Side chains at the interface of a nanobody and a RelE/StbE toxin

A tyrosine stands out on a beta strand of our target, a type II toxin-antitoxin system mRNA interferase toxin of the RelE/StbE family. It offers a ring to pack against and a hydroxyl to hydrogen-bond with, on a surface it shares with hydrophobic strand residues and a lysine-bearing helix.

The target sequence: MKMRYKERYTKLFLKDVKVIKKDKVLLDRLNKKIDQILENPEHYPPKRYELKGKRSAHVGSYVILFEVVGEIVIFYRYRHHDHVYK

The starting binder, a 119-residue nanobody: QVQLQESGGGLVQAGGSLRLSCAASGFTINDGFSGWYRQAPGKEREFVAAIFPGGRTIYADSVKGRFTISRDNAKNTVYLQMNSLKPEDTAVYYCAAEGDYGGEDDLYWGQGTQVTVSS

Predicted starting complex, target first:
């Protein structure tokens, strides 16, 4: 039955994705990873320290930063791993 | 001076209500993410409520039906209306909001306001 989580995007996440909108290969990989996250977000262990409660998933050299709230996943950032912990 | 300042906290009896305000100065809150988090002594910070681009809202299960997040862009302020308060709602409440400063978006955090709910 159901059990796919609902997505919610911050404005910063949407802006991050916009930077790669002309790279169809990256967009396809990103969309597939988002689908994987929405199907089982708790597969990704929660972060500790300064990112408590958030989780991350890798797409090549990029990281998706997100949080699980009930049956919703909040997507915060999509950034190169060098910048995600800023 | 970019600042996000919470207010409206205080001491209230169980069953009571409080309205938290989170006013931005030095930047403009837009139709972006805004949220409230809370941290009780000895516990990790937890999500409370958020409003997203397009106006959709979400709430932690523990506050659904009791708390309402809203945003007034004309006043550059985010609100959290808290009704039917319980002692377990006691915490420091922090707001976060995406905003535009000089053409660049960022996520800003407040310093927190104490809410204490007595039984």
């Amino acid at each position: 039955m159901k059990m796919r989580y609902k997505e919610r995007y911050t404005k910063l996440f949407l802006k991050d994705v916009k930077v790669i909108k002309k790279d169809k290969v990256l967009l396809d990989r990103l969309n597939k990873k988002i689908d994987q996250i929405l199907e089982n977000p708790e597969h990704y262990p929660p972060k500790r320290y300064e990112l408590k409660g958030k989780r991350s998933a890798h797409v090549g050299s990029y990281v998706i930063l997100f949080e699980v709230v009930g049956e919703i996943v909040i997507f915060y950032r999509y950034r190169h791993h060098d910048h995600v912990y800023k | 001076q970019v600042q996000l300042q919470e207010s409206g906290g205080g001491l209230v009896q169980a069953g009571g209500s409080l309205r938290l305000s989170c006013a931005a100065s030095g930047f403009t809150i837009n139709d972006g993410f805004s949220g409230w988090y809370r941290q009780a002594p000895g516990k990790e910070r937890e999500f409370v409520a958020a409003i997203f681009p397009g106006g959709r809202t979400i709430y932690a299960d523990s506050v659904k039906g009791r708390f309402t997040i809203s945003r007034d862009n004309a006043k550059n302020t985010v609100y959290l209306q808290m009704n039917s308060l319980k002692p377990e709602d006691t915490a420091v409440y922090y707001c976060a909001a995406e905003g535009d400063y000089g053409g660049e978006d960022d996520l800003y955090w407040g310093q927190g306001t104490q809410v204490t709910v007595s039984s």

All structures and binding changes here are computed, not measured in the lab. Numbering runs sequentially along each chain, without an antibody scheme. Each trial mutates the parent sequence, meaning the best binder so far, and is compared with it.

Trial 1 is F33Y+G103D, and the predicted binding verdict is much worse. In the binder, Phe33 of CDR1 rests against target Thr10 and Tyr76, our tyrosine, while Gly103 of CDR3 grazes target Lys15. The variant cannot be placed reliably on the target. The added hydroxyl may crowd the ring's site, or the loop may need glycine's flexibility.

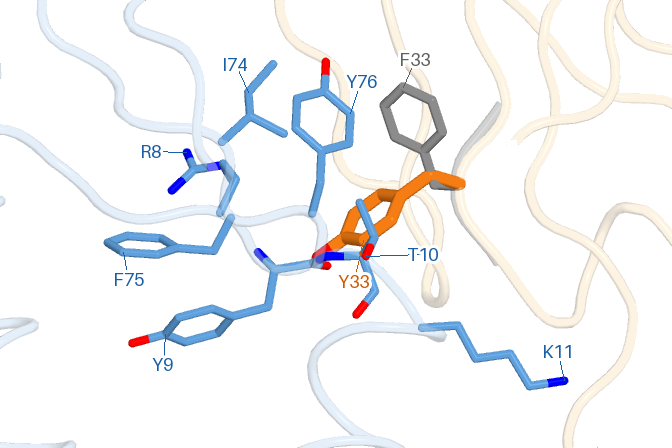
F33Y is laid onto the parent pose near target Thr10 and Tyr76, with the old side chain gray, the new one orange and target residues blue. The close-ups each come from a single predicted structure, whose polar contacts are dashed; the text counts only contacts that most of the models share.

Trial 2 puts F33N+Y59I in the binder: likely a far poorer binder than the parent sequence. A small amide replaces the Phe33 ring, and CDR2 loses Tyr59, which only brushes target Val69. No dependable pose emerges. Lost aromatic packing is the natural suspect, though neither mutation is tested alone.

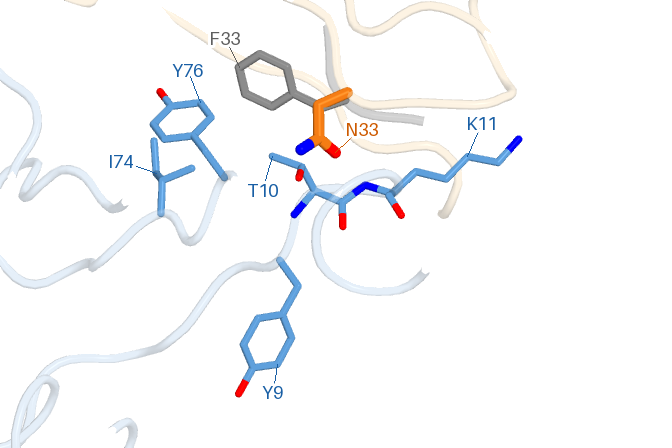
F33N is overlaid on the parent pose beside target Thr10 and Tyr76.

Taken alone, E98Q in trial 3 is predicted to bind far less tightly. Binder Glu98, in CDR3, hydrogen-bonds to target Thr10 and the backbone of Lys11 and Leu12, packing against all three. Glutamine keeps the shape but removes the charge, and the pose becomes uncertain. Backbone NH groups at the start of a helix welcome a carboxylate, which may be why the amide is no substitute.

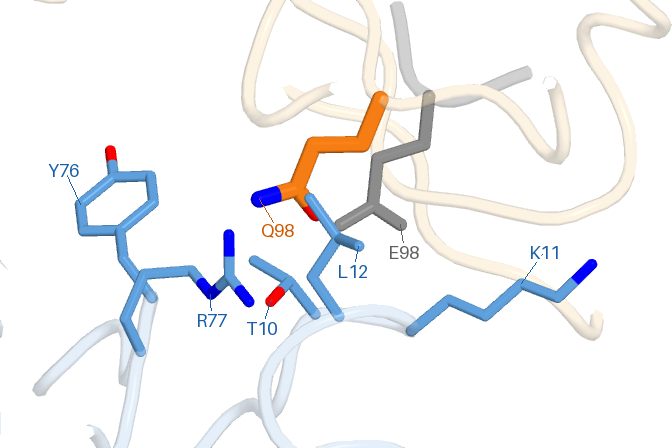
E98Q is overlaid on the parent pose beside target Thr10, Lys11 and Leu12.

In trial 4, the sequence containing F52Y+D105V is modelled to bind much more loosely. Binder Phe52, in CDR2, lies against target Arg8, Tyr9 and Ile74, and binder Asp105, in CDR3, forms salt bridges with target Lys11 and Lys15. Valine cannot pair with lysines, and the new hydroxyl may be costly to bury. Without a credible pose, either explanation remains open.

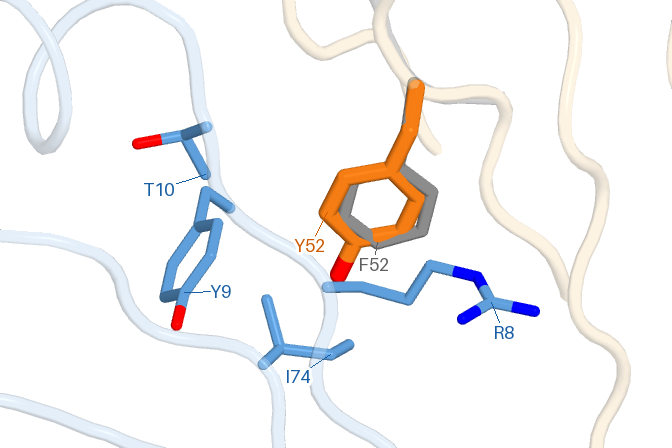
F52Y is overlaid on the parent pose beside target Arg8, Tyr9 and Ile74.

The computed outcome of F52E, trial 5, is a large loss in engagement of the target. One might expect glutamate to pair with target Arg8, but no convincing complex appears. The Phe52 ring probably matters as a broad nonpolar surface against the target's strands, which an acid cannot supply.

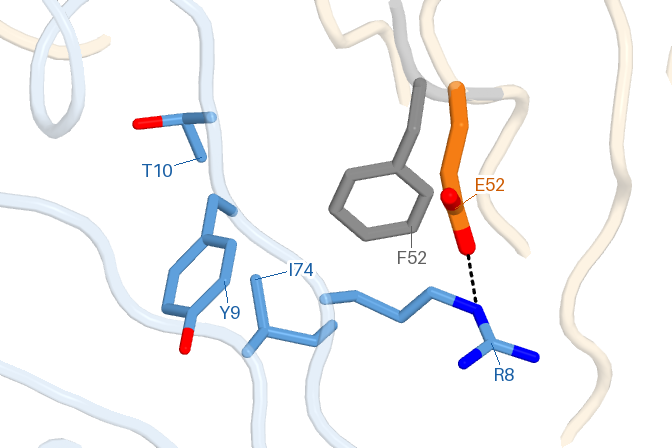
F52E is shown with target Arg8, Tyr9 and Ile74.

For trial 6, G32D+F33T, the predicted verdict is much weaker binding. Binder Gly32 only skims target Lys11, and no trustworthy pose shows aspartate exploiting that charge. Threonine probably covers target Thr10 and Tyr76 less well than Phe33 does, although replacing glycine could also strain CDR1.

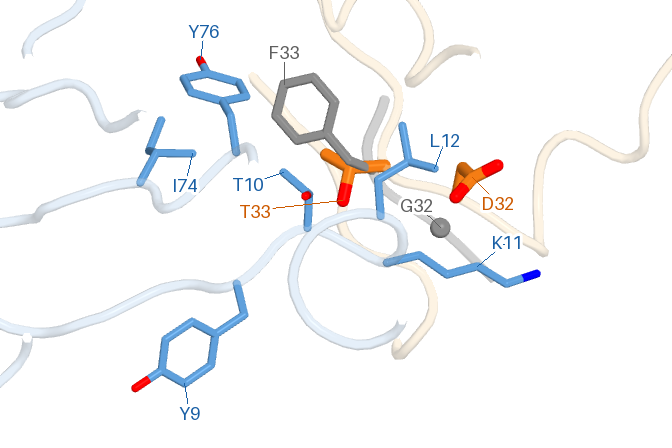
G32D+F33T is overlaid on the parent pose near target Thr10, Lys11 and Tyr76.

Trial 7 puts G32W+E98W in the binder: likely a poorer binder than the parent sequence. Bulky rings replace both a glycine near target Lys11 and the carboxylate that meets the target helix, leaving the placement unsettled. Losing Glu98 may explain the decline, but the contacts do not tell us why it is milder than with glutamine.

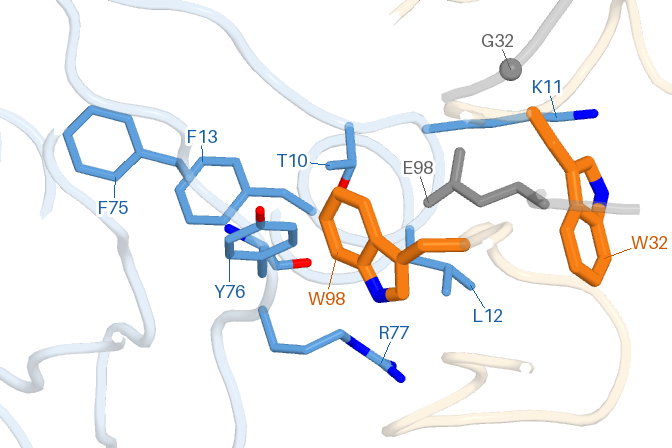
G32W+E98W is overlaid on the parent pose near target Thr10, Lys11 and Leu12.

The P53Y+I58S variant of trial 8 is expected to bind less tightly than the parent sequence. In the binder's CDR2, Pro53 leans on target Lys11, and Ile58 covers target Val69, Ile72 and Ile74. Tyrosine removes proline's backbone constraint, while serine offers little to a hydrophobic patch. Either could contribute, and the new pose is too doubtful to read.

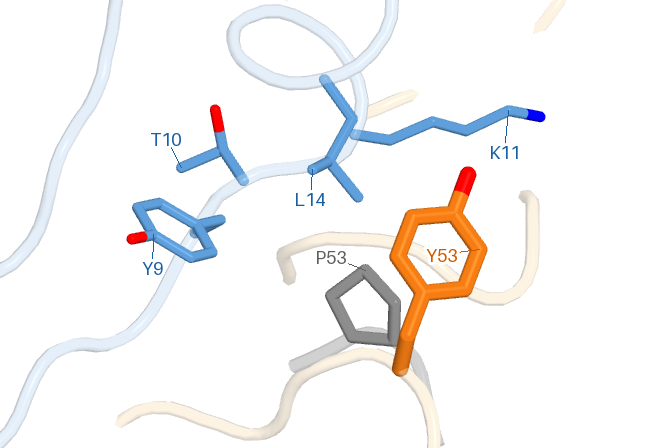
P53Y is overlaid on the parent pose near target Lys11 and Leu14.

In trial 9, the sequence containing E98R+D106M is predicted to bind far more loosely. Binder Asp106, in CDR3, hardly reaches target Leu12, whereas Arg98 puts a positive charge where the acid meets target Lys11 and the helix backbone. No reliable pose results. Given trial 3, charge reversal is the likelier cause.

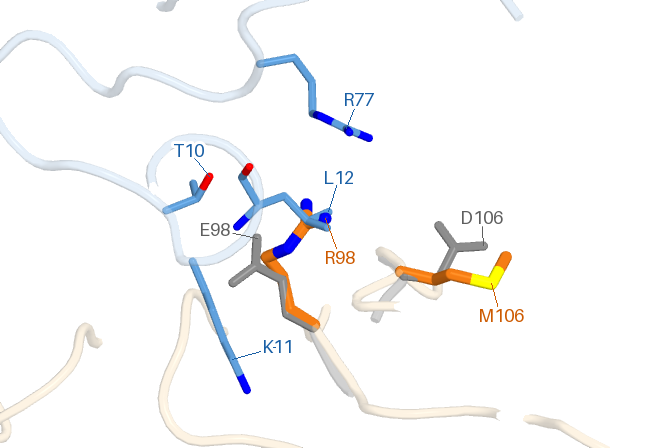
E98R+D106M is overlaid on the parent pose near target Lys11, Leu12 and Arg77.

The modelled outcome of D31Y+E98D, trial 10, is a large loss of engagement. Binder Asp31, in CDR1, has no lasting target contact, and the variant finds no clear placement. Asp98 keeps the charge but is one methylene shorter, suggesting that reach matters too, although Tyr31 may share responsibility.

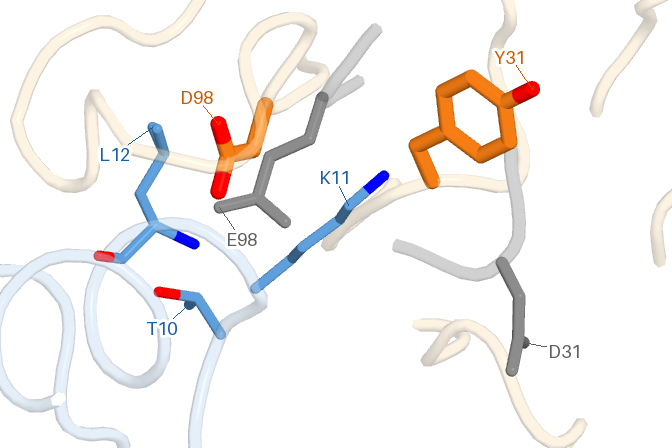
D31Y+E98D is overlaid on the parent pose with target Thr10, Lys11 and Leu12.

Trial 11 is F52I+P53D, and the computed binding verdict is much worse. Isoleucine is hydrophobic but lacks the flat face that binder Phe52 presents to target Arg8, Tyr9 and Ile74. Aspartate could pair with target Lys11, yet sacrifices proline's rigidity. The pose is uncertain, and the two effects cannot be separated.

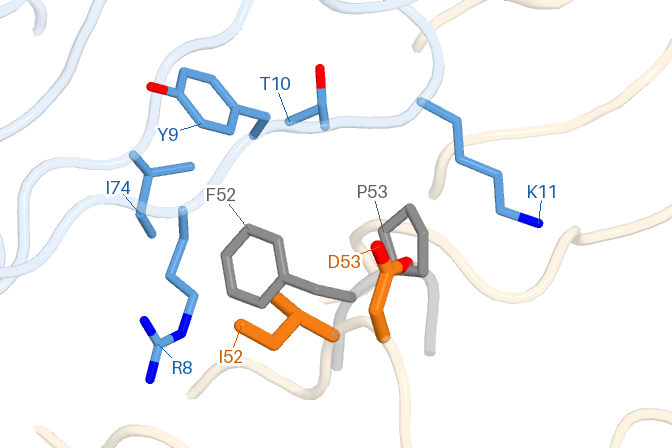
F52I+P53D is shown with target Arg8, Lys11 and Ile74.

Trial 12 puts R56D+D106G in the binder: likely a better binder than the parent sequence. In CDR2, Arg56 holds a positive charge close to target Arg8, and Asp56 turns that encounter into a salt bridge. Binder Gly106 still only grazes target Leu12, while binder Asp105 gains packing on that leucine and loses its bridge to target Lys11. Exchanging repulsion for attraction is the plausible explanation, though it is not isolated. Both mutations are carried forward.

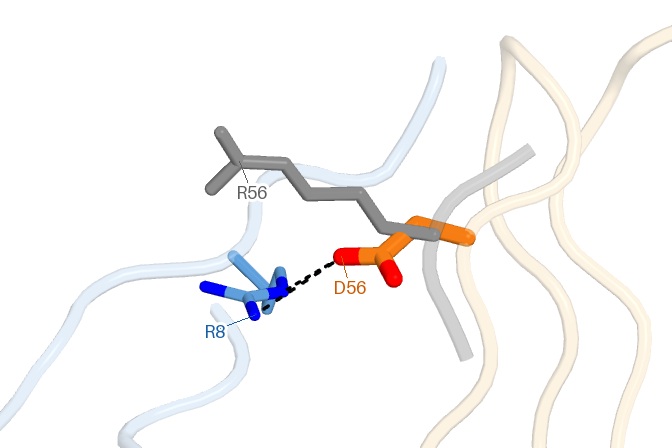
R56D is shown with target Arg8.

The E98Q+L107R variant of trial 13 is expected to bind far less tightly than the new parent sequence. Binder Leu107, in CDR3, sits against target Tyr76, and arginine brings a charge to that contact. No secure pose is found. Since E98Q alone produces a large predicted loss, we learn little about Arg107.

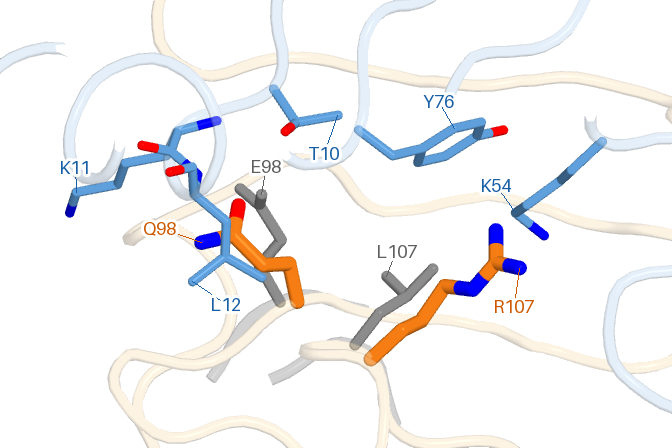
E98Q+L107R is overlaid on the parent pose near target Lys11, Lys54 and Tyr76.

In trial 14, the sequence containing I58V+D100E is predicted to bind more tightly. Binder Val58 keeps contact with target Ile72, gives up Val69 and Ile74, and now touches target Arg8. Neither acid at CDR3 position 100 contacts the target steadily, and binder Asp105 loses its packing on target Leu12. These contacts do not clearly explain the gain. Both mutations join the parent sequence.

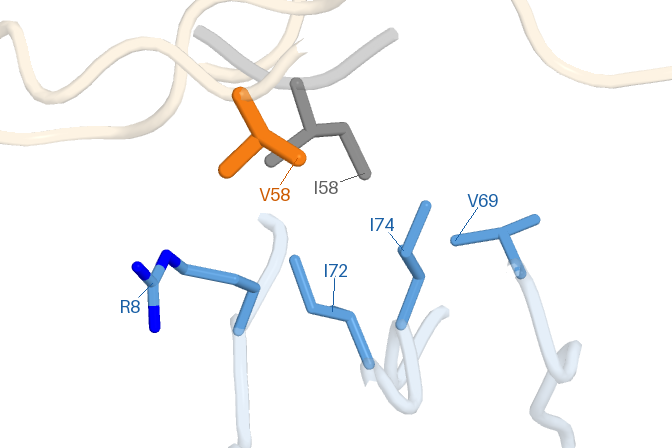
I58V is shown with target Arg8, Val69, Ile72 and Ile74.

The computed outcome of E104S, trial 15, is improved engagement. Binder Glu104, in CDR3, has no steady partner, whereas Ser104 hydrogen-bonds to Glu50 and nestles against Leu51 in a target loop. A small neutral hydroxyl can presumably approach where another acid would be repelled. The pose also shifts. Binder Glu100 takes over the salt bridge to target Lys15 from binder Asp105, which now lies against target Leu51 and Lys54, and binder Pro53 loses a contact with target Leu14. The mutation is kept.

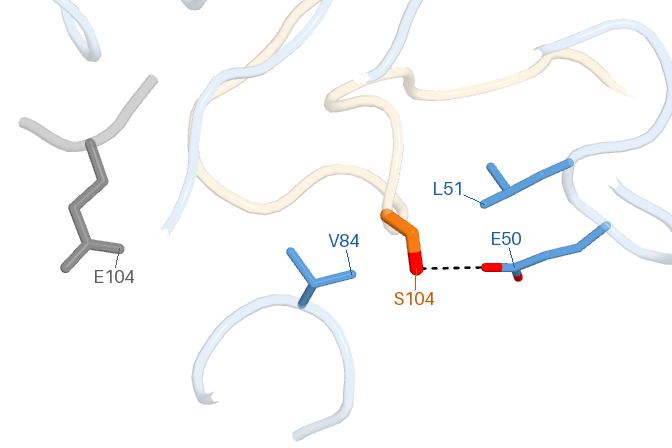
E104S is shown near target Glu50 and Leu51, with the old binder laid onto the new pose.

For trial 16, E100D+G106D, the predicted verdict is weaker binding. Both mutations restore starting residues. The shorter Asp100 loses the bridge to target Lys15, and Asp106 merely brushes target Leu12. Binder Asp31 and Asp105 gain bridges to target Lys11 and Lys15 respectively, but binder Ser104 and Asp105 stop packing against target Leu51, and binder Glu44 loses a bridge to target Lys52. Glutamate's reach, glycine's flexibility or both may help CDR3 meet that target loop. The parent sequence stands.

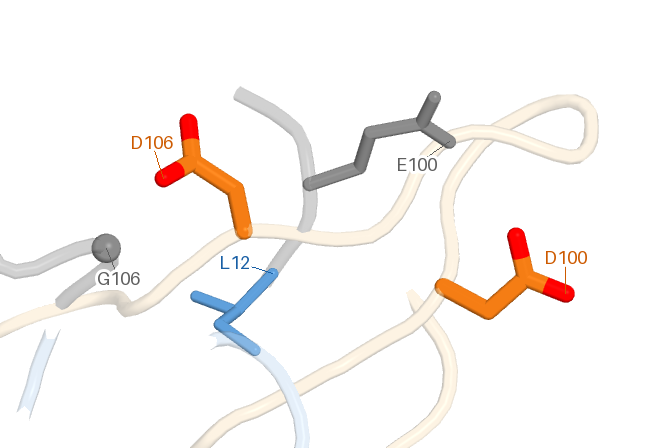
E100D+G106D is shown with target Leu12, the old binder laid onto the new pose.

The best design is therefore that of trial 15, carrying R56D+I58V+D100E+E104S+D106G. It is predicted to bind far better than the start, with a confidently modelled interface.

Its sequence: QVQLQESGGGLVQAGGSLRLSCAASGFTINDGFSGWYRQAPGKEREFVAAIFPGGDTVYADSVKGRFTISRDNAKNTVYLQMNSLKPEDTAVYYCAAEGEYGGSDGLYWGQGTQVTVSS

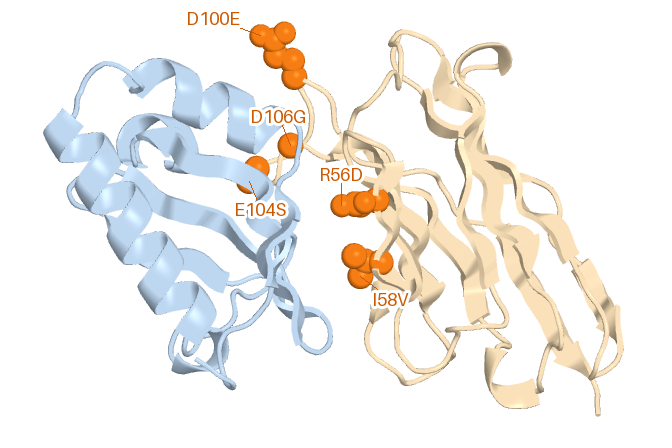
The final complex shows the target in pale blue and the binder in pale orange, with side chains that differ from the start as orange spheres.

What does this target want from a binder? The predictions favor glutamate at binder position 98, apparently for both its charge and its reach to the backbone of target Lys11 and Leu12. They favor phenylalanine at binder position 52, against target Arg8 and Ile74, and probably at 33, against target Thr10 and Tyr76, although 33 is only changed in pairs. Binder Leu107 also meets target Tyr76. In the binder's framework, untested here, Tyr37 hydrogen-bonds to target Glu67 and Tyr76, and Phe47 covers target Val69 and Ile74.

Around this core, the predictions favor a small polar residue at binder position 104, facing target Glu50 and Leu51. With credit shared within each pair, they also favor Asp56 with Gly106, and Val58 with Glu100. In the final model, binder Glu44, Glu100 and Asp105 pair with target Lys52, Lys15 and Lys54 respectively, though the bridge from binder Asp56 is no longer evident. The predictions argue against replacing Glu98 or either tested phenylalanine, and suggest avoiding a positive charge beside target Arg8 or an acid facing target Glu50.